Student: Which surface of the target does this binder cover? The target is ribosomal RNA small subunit methyltransferase A, from the Terrabacteria group.

Target sequence: MDSAVIQLLPRVLPNNVSNPAFLSTLISWGFANRRKMLRNNLKNCLDSDRLSQILTQLEINPLARAEDLSLSQWIDLAEKLGQLPKF

Starting minibinder, 91 residues: DITQEVSAKDGTLYAKFKAPNGVEIDVVVERLSDKPEYLITVTLKNMKGATAEAAKLSDDMLEVEIFDKNGKPAYSILVDMKKDVAFMGRN

Modelled complex:
């Protein structure tokens, strides 16, 4: 068994997250049922076919689960969804 | 499936993540003051040569990036200190 401990002071850098509260909420929704596809966890907010199109536009697997997205992919999704009238 | 246990006590957040490949990542986020200043302690088990970096996304939100022994992004962790939640995804 191999173990390492790393201590970090978070860097304060210019970032591309325009709405951090929405990003956090979106990720929480995506993880609501870890066994379901992301598009199914978000169907109450956006039609599943529409979400599949958006995921494809962002080069994200439309069948992905929440844990399959990198944080940069979550940020891109949140920005795209935040441009829609219902958000 | 990645599994997790997340708790908070006295302003400190504790998260434990287990990946199906046997990697375990523990994250402890401590507040250093009344300001949004944090110390993040990452314990990496069964991931030889891995490194980590952290950044603030906002006053309450932090990211932790985990890199494998070759320097490639392996996992991303979001921590929300206002909601006391954390999530890990694979890259």
């Amino acid at each position: 068994m191999d173990s390492a401990v790393i201590q970090l002071l978070p860097r304060v850098l210019p970032n591309n997250v325009s709405n951090p509260a929405f990003l956090s909420t979106l990720i929480s929704w995506g993880f609501a049922n870890r066994r379901k596809m992301l598009r199914n966890n978000l169907k109450n907010c956006l039609d599943s076919d529409r979400l599949s199109q958006i995921l494809t536009q962002l080069e994200i697997n439309p069948l992905a689960r929440a844990e399959d997205l990198s944080l940069s992919q979550w940020i891109d999704l949140a920005e795209k969804l935040g441009q829609l009238p219902k958000f | 499936d990645i599994t997790q246990e997340v708790s908070a006590k006295d302003g400190t957040l504790y998260a434990k993540f287990k990946a199906p490949n046997g990697v375990e990542i523990d994250v402890v986020v401590e507040r250093l003051s009344d300001k949004p200043e944090y110390l993040i302690t990452v314990t990496l088990k069964n991931m030889k040569g891995a490194t980590a970096e952290a950044a603030k996304l906002s006053d309450d939100m932090l990211e932790v990036e985990i890199f494998d022994k070759n320097g490639k992004p392996a996992y991303s962790i979001l921590v929300d200190m206002k909601k006391d939640v954390a999530f890990m995804g694979r890259n």

Tutor: The binder pairs with the target's N-terminal strand, follows the loop after it, and lays its sheet against neighboring helices. All structures and effects here are computed predictions, so real binding may differ. Mutated positions belong to the binder, and the residues they touch belong to the target.

Student: L44 pairs backbones with A4, A54 with R11 while touching L8 and P10, and A55 grazes P10 and R11. What does L44K+A54V+A55T do?

Tutor: Predicted binding is much weaker. The backbone bonds persist, K44 reaches I6 and T55 meets L13, but binder S76 leaves target L71. No single mutation can be blamed.

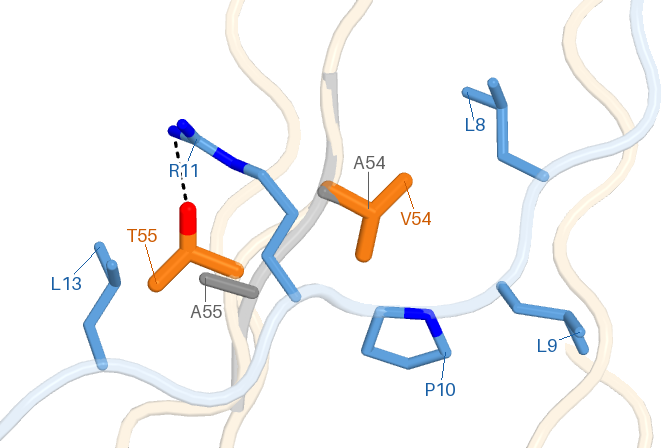
A54V and A55T beside target L8, P10, R11 and L13, with old side chains gray, new ones orange and target residues blue. The close-ups each come from a single predicted structure, whose polar contacts are dashed; the text follows the consensus of the predictions, so the two can differ.

Student: D1 forms a salt bridge with R65 but lies near the negative E67. What about D1E?

Tutor: Predicted binding is about the same, so the start remains the current lead. E1 bridges to R35 instead, apparently an even trade.

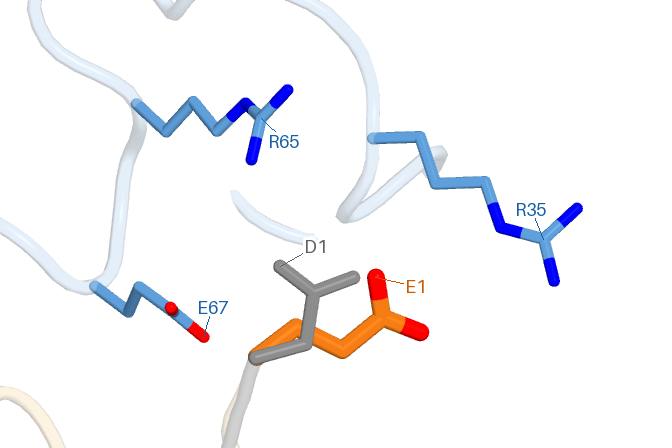
D1E with target R35, R65 and E67.

Student: V42, on strand 4, pairs backbones with I6. And V42Y?

Tutor: It is expected to be a much weaker binder. The ring contacts I6 and L8, but binder T41 loses its hydrogen bond to Q7. The bulk may disturb the paired strands.

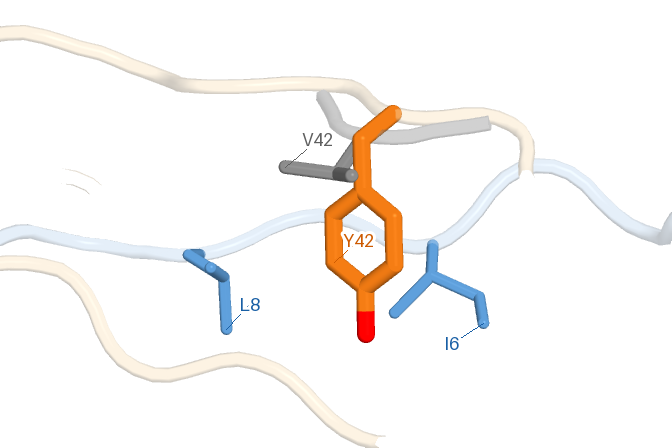
V42Y beside target I6 and L8.

Student: On strand 5, following A54 and A55, K56 touches V12 and pairs backbones with R11. How does A54M+A55D+K56W fare?

Tutor: It is predicted to bind far more weakly. Its placement on the target is uncertain, so contacts cannot explain why.

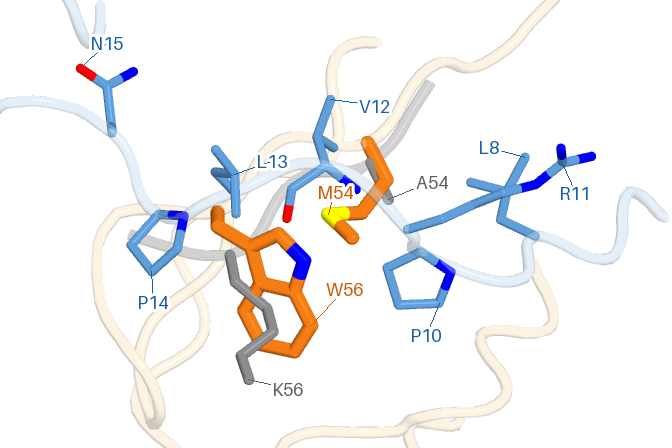
K56W and A54M near target L8, P10, R11 and V12.

Student: F87, on strand 8, rests against helix residues I27, S28 and F31. What happens with F87L?

Tutor: This is expected to hurt greatly. Leucine only brushes F31, suggesting it cannot cover the patch as the ring does.

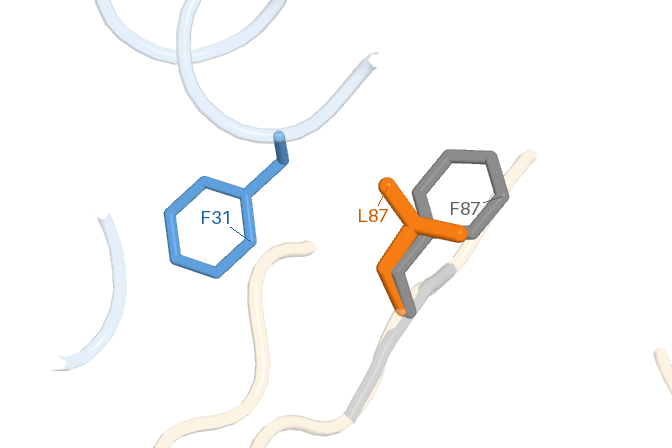
F87L near target F31, with the old binder overlaid on the new pose.

Student: What about A55V, where alanine hardly reaches P10 and R11?

Tutor: Predicted binding is weaker. Valine adds only a faint touch on L13, while binder I2 and T43 lose packing. The local contacts offer no clear cause.

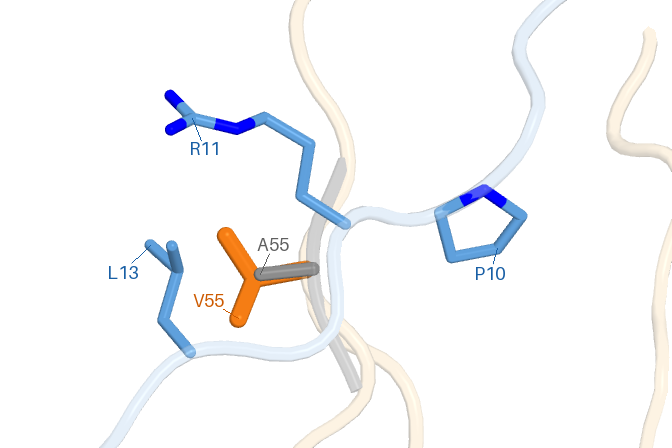
A55V with target P10, R11 and L13.

Student: And D1S, replacing the aspartate near R65 and E67?

Tutor: That design is predicted to bind more tightly and becomes the current lead. Serine gives up the salt bridge and just grazes E67. Removing a negative charge, which glutamate retains, probably eases repulsion.

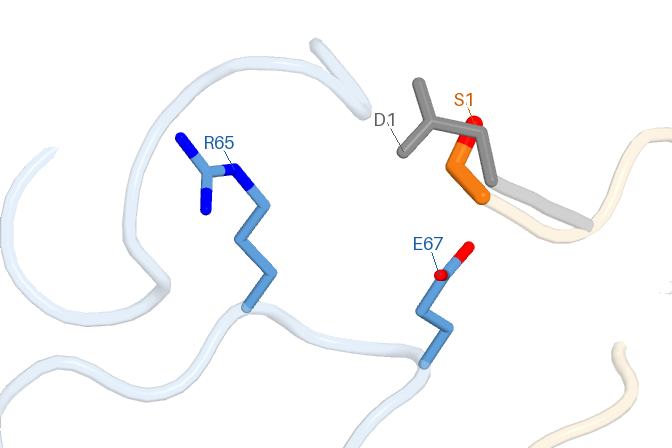
D1S beside target R65 and E67.

Student: What does F87K do at the ring's site on I27, S28 and F31?

Tutor: Predicted binding falls sharply. Lysine hydrogen-bonds to S28, which probably cannot repay the lost hydrophobic packing.

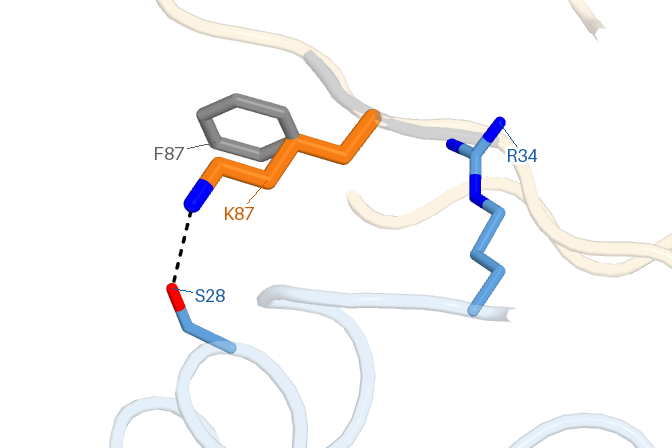
F87K near target S28 and R34, with the old binder overlaid on the new pose.

Student: I40 pairs with L8 and touches P10, L78 contacts I27 and L71, and R90 forms salt bridges with E67 and D68. What about I40W+L78W+R90K?

Tutor: It is expected to be a far weaker binder. W40 adds packing with L8, and W78 with F31 and W74, but K90 keeps only the backbone bond to E67. Crowding or the lost bridges could be responsible.

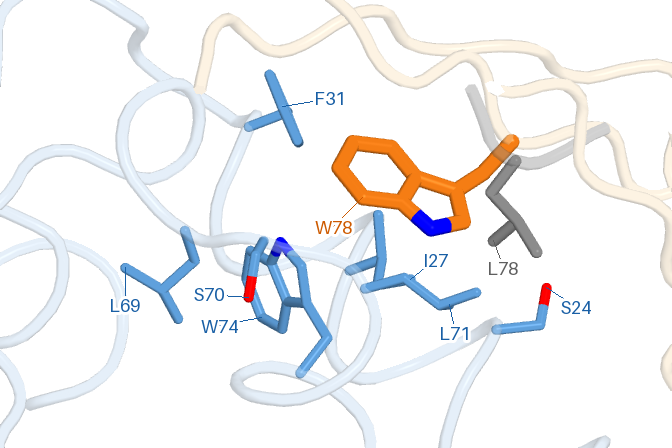
L78W among target I27, F31, L71 and W74.

Student: In the current lead, K56 just pairs backbones with R11. How about K56Y?

Tutor: This is expected to help, and it joins D1S in the current lead. Tyrosine keeps that bond and lies against P10 and V12, a nonpolar stretch of loop that likely suits a ring.

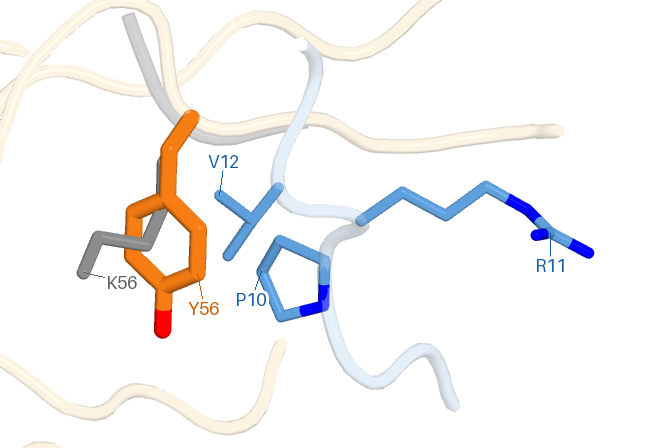
K56Y with target P10, R11 and V12.

Student: S76, on strand 7, touches L71 and hydrogen-bonds to its backbone. What follows from S76Q?

Tutor: The design is predicted to bind much more weakly. Glutamine still touches L71 but loses the bond, perhaps being too long to make it.

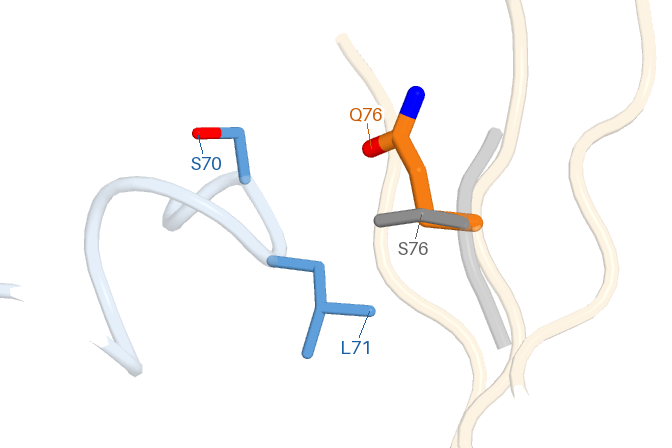
S76Q beside target S70 and L71.

Student: A52 skims I6 and L8, and I77 skims L71, the partner of S76. And A52M+S76L+I77V?

Tutor: Together they are expected to hurt. M52 settles against I6 and L8, V77 makes no steady contact, and L76 touches L71 without the hydrogen bond. That loss may contribute again, though it is not isolated here.

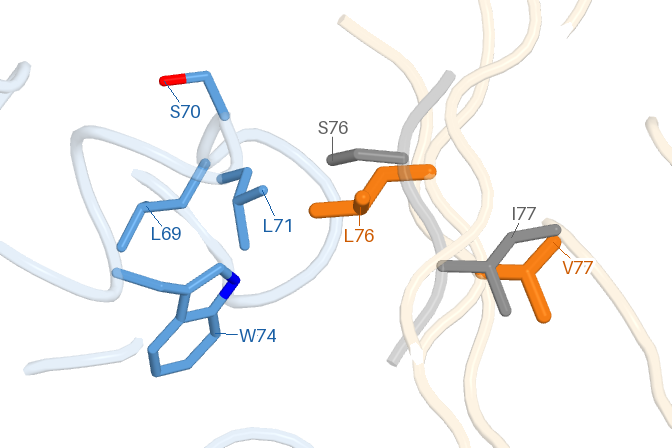
S76L and I77V near target L69, S70, L71 and W74.

Student: L39 lies against Q7 and L9. What does L39F change?

Tutor: Predicted binding hardly moves, and leucine stays. The ring adds L8, but binder T41 and T43 lose contacts along the target strand, possibly cancelling the gain.

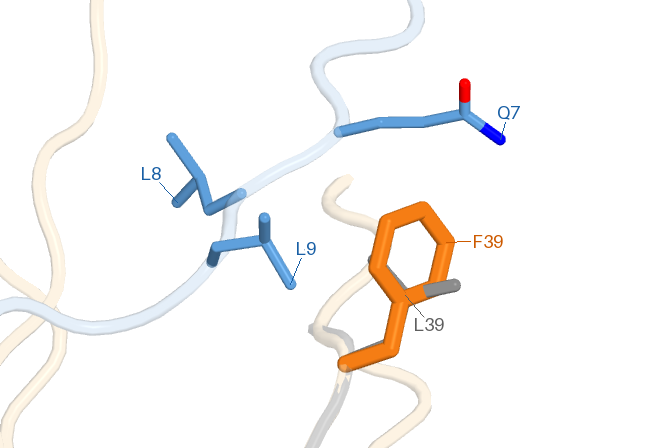
L39F with target Q7, L8 and L9.

Student: S58 touches P20, in a target helix. What about S58Y?

Tutor: It is expected to be a weaker binder. Tyrosine also touches P20 and finds no new partner, so the contacts leave the drop unexplained.

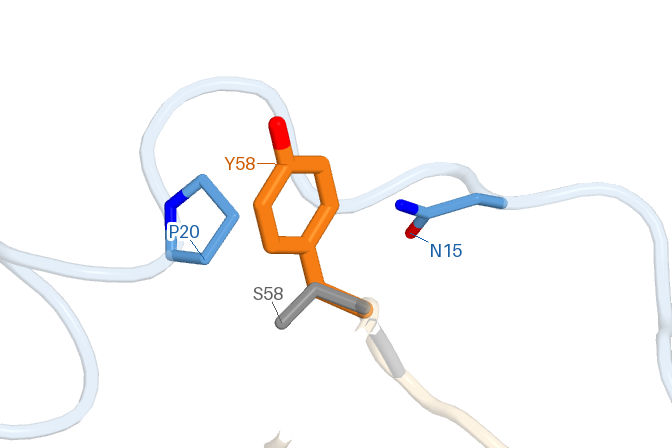
S58Y near target N15 and P20.

Student: And A54Y, where alanine sits against L8 and P10 and bonds to R11?

Tutor: Predicted binding is far weaker. Y54 adds packing and a backbone bond with L9, but binder I40 loses its backbone bond to L8, and L39 its packing. The ring seems to displace strand 4.

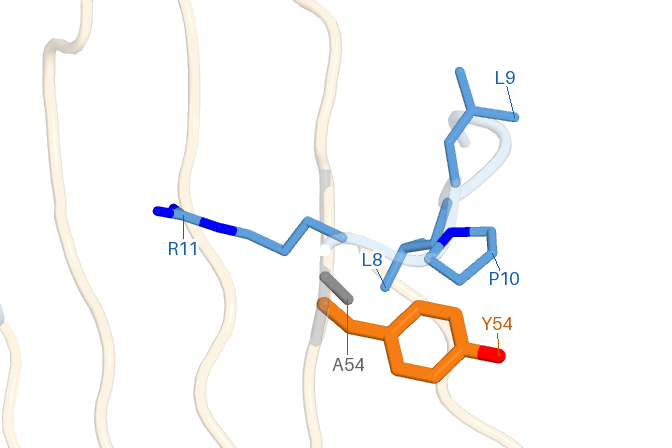
A54Y beside target L8, L9, P10 and R11.

Student: Y38 has only glancing contact with L8, L9 and P10. How does Y38V do?

Tutor: It is predicted to bind more weakly. Valine meets P10, but binder L39 and T43 lose packing with L9 and V5. Tyrosine may support the strand indirectly.

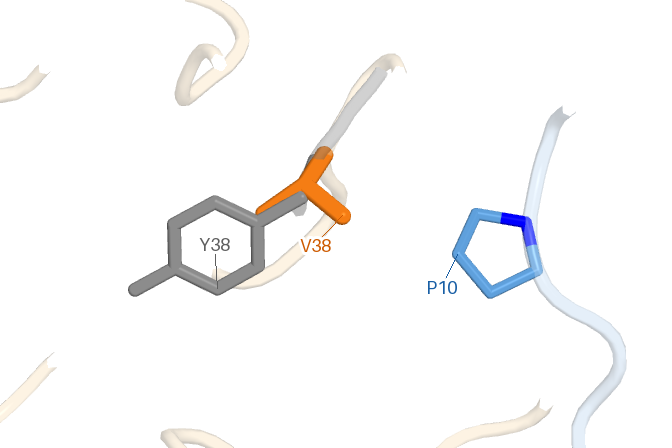
Y38V with target P10.

Student: Q4, on strand 1, touches and hydrogen-bonds to R34. What about Q4L?

Tutor: That is expected to hurt. Leucine stays against R34 but cannot accept its hydrogen bond, a likely reason.

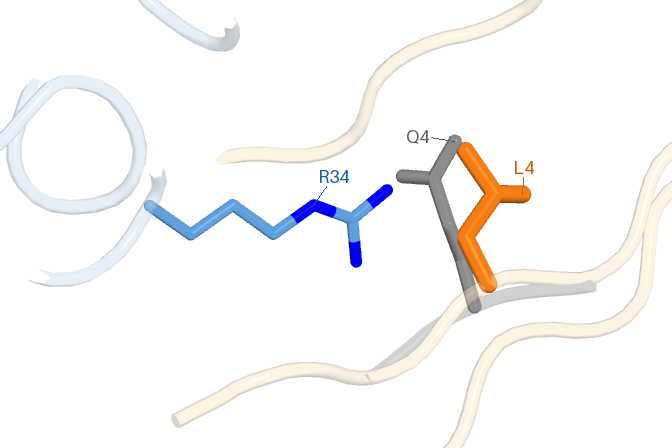
Q4L beside target R34.

Student: A55 now touches L13, E63 touches L71, and F87 covers I27, S28 and F31. What does A55R+E63R+F87Y do?

Tutor: Predicted binding is stronger, making this the current lead. R55 only brushes the target loop, R63 keeps L71 and hydrogen-bonds to S72, and Y87 keeps the ring's packing while bonding to S28. Either new bond may help, but the effects cannot be separated.

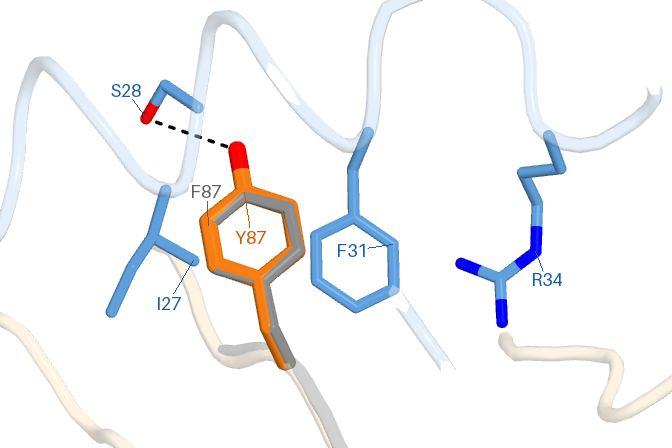
F87Y among target I27, S28, F31 and R34.

Student: Which design comes out best overall?

Tutor: D1S+A55R+K56Y+E63R+F87Y is expected to be a much stronger binder than the start, with a confidently predicted interface.

Its sequence: SITQEVSAKDGTLYAKFKAPNGVEIDVVVERLSDKPEYLITVTLKNMKGATAEARYLSDDMLRVEIFDKNGKPAYSILVDMKKDVAYMGRN

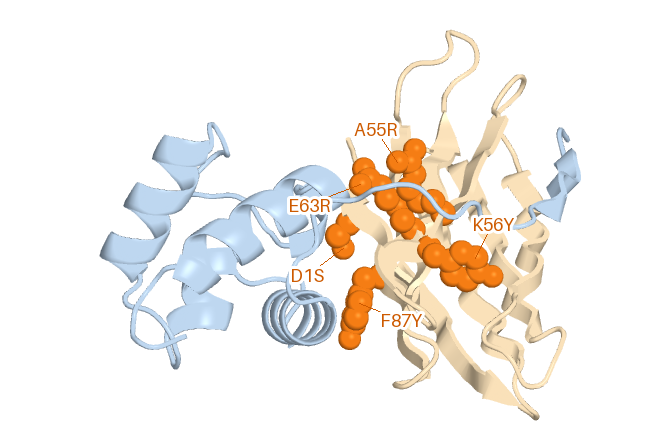
The final complex, with the target pale blue, the binder pale orange and side chains that differ from the start as orange spheres.

Student: So what does this target want from a binder?

Tutor: The predictions favor intact backbone pairing, from binder I40, V42, L44 and N46 to target L8, I6, A4 and D2, and from binder 54 and 56 to R11. They prefer compact side chains at 42 and 54, and tyrosine at 56 over P10 and V12.

Against the helices, they favor an aromatic ring at 87 and serine at 76 for its bond to the L71 backbone, with binder M61 and L78 supplying further packing. Among the binder's polar positions, the best predicted design has an uncharged residue at 1, Q4 bonded to R34, R63 bonded to S72, and R90 bridging E67 and D68.

The predictions disfavor tyrosine's bulk at 42, 54 or 58, valine at 38 or 55, and giving up the hydrogen bonds at 4 and 76. Extra local contact often fails to improve predicted binding when it costs existing contacts nearby.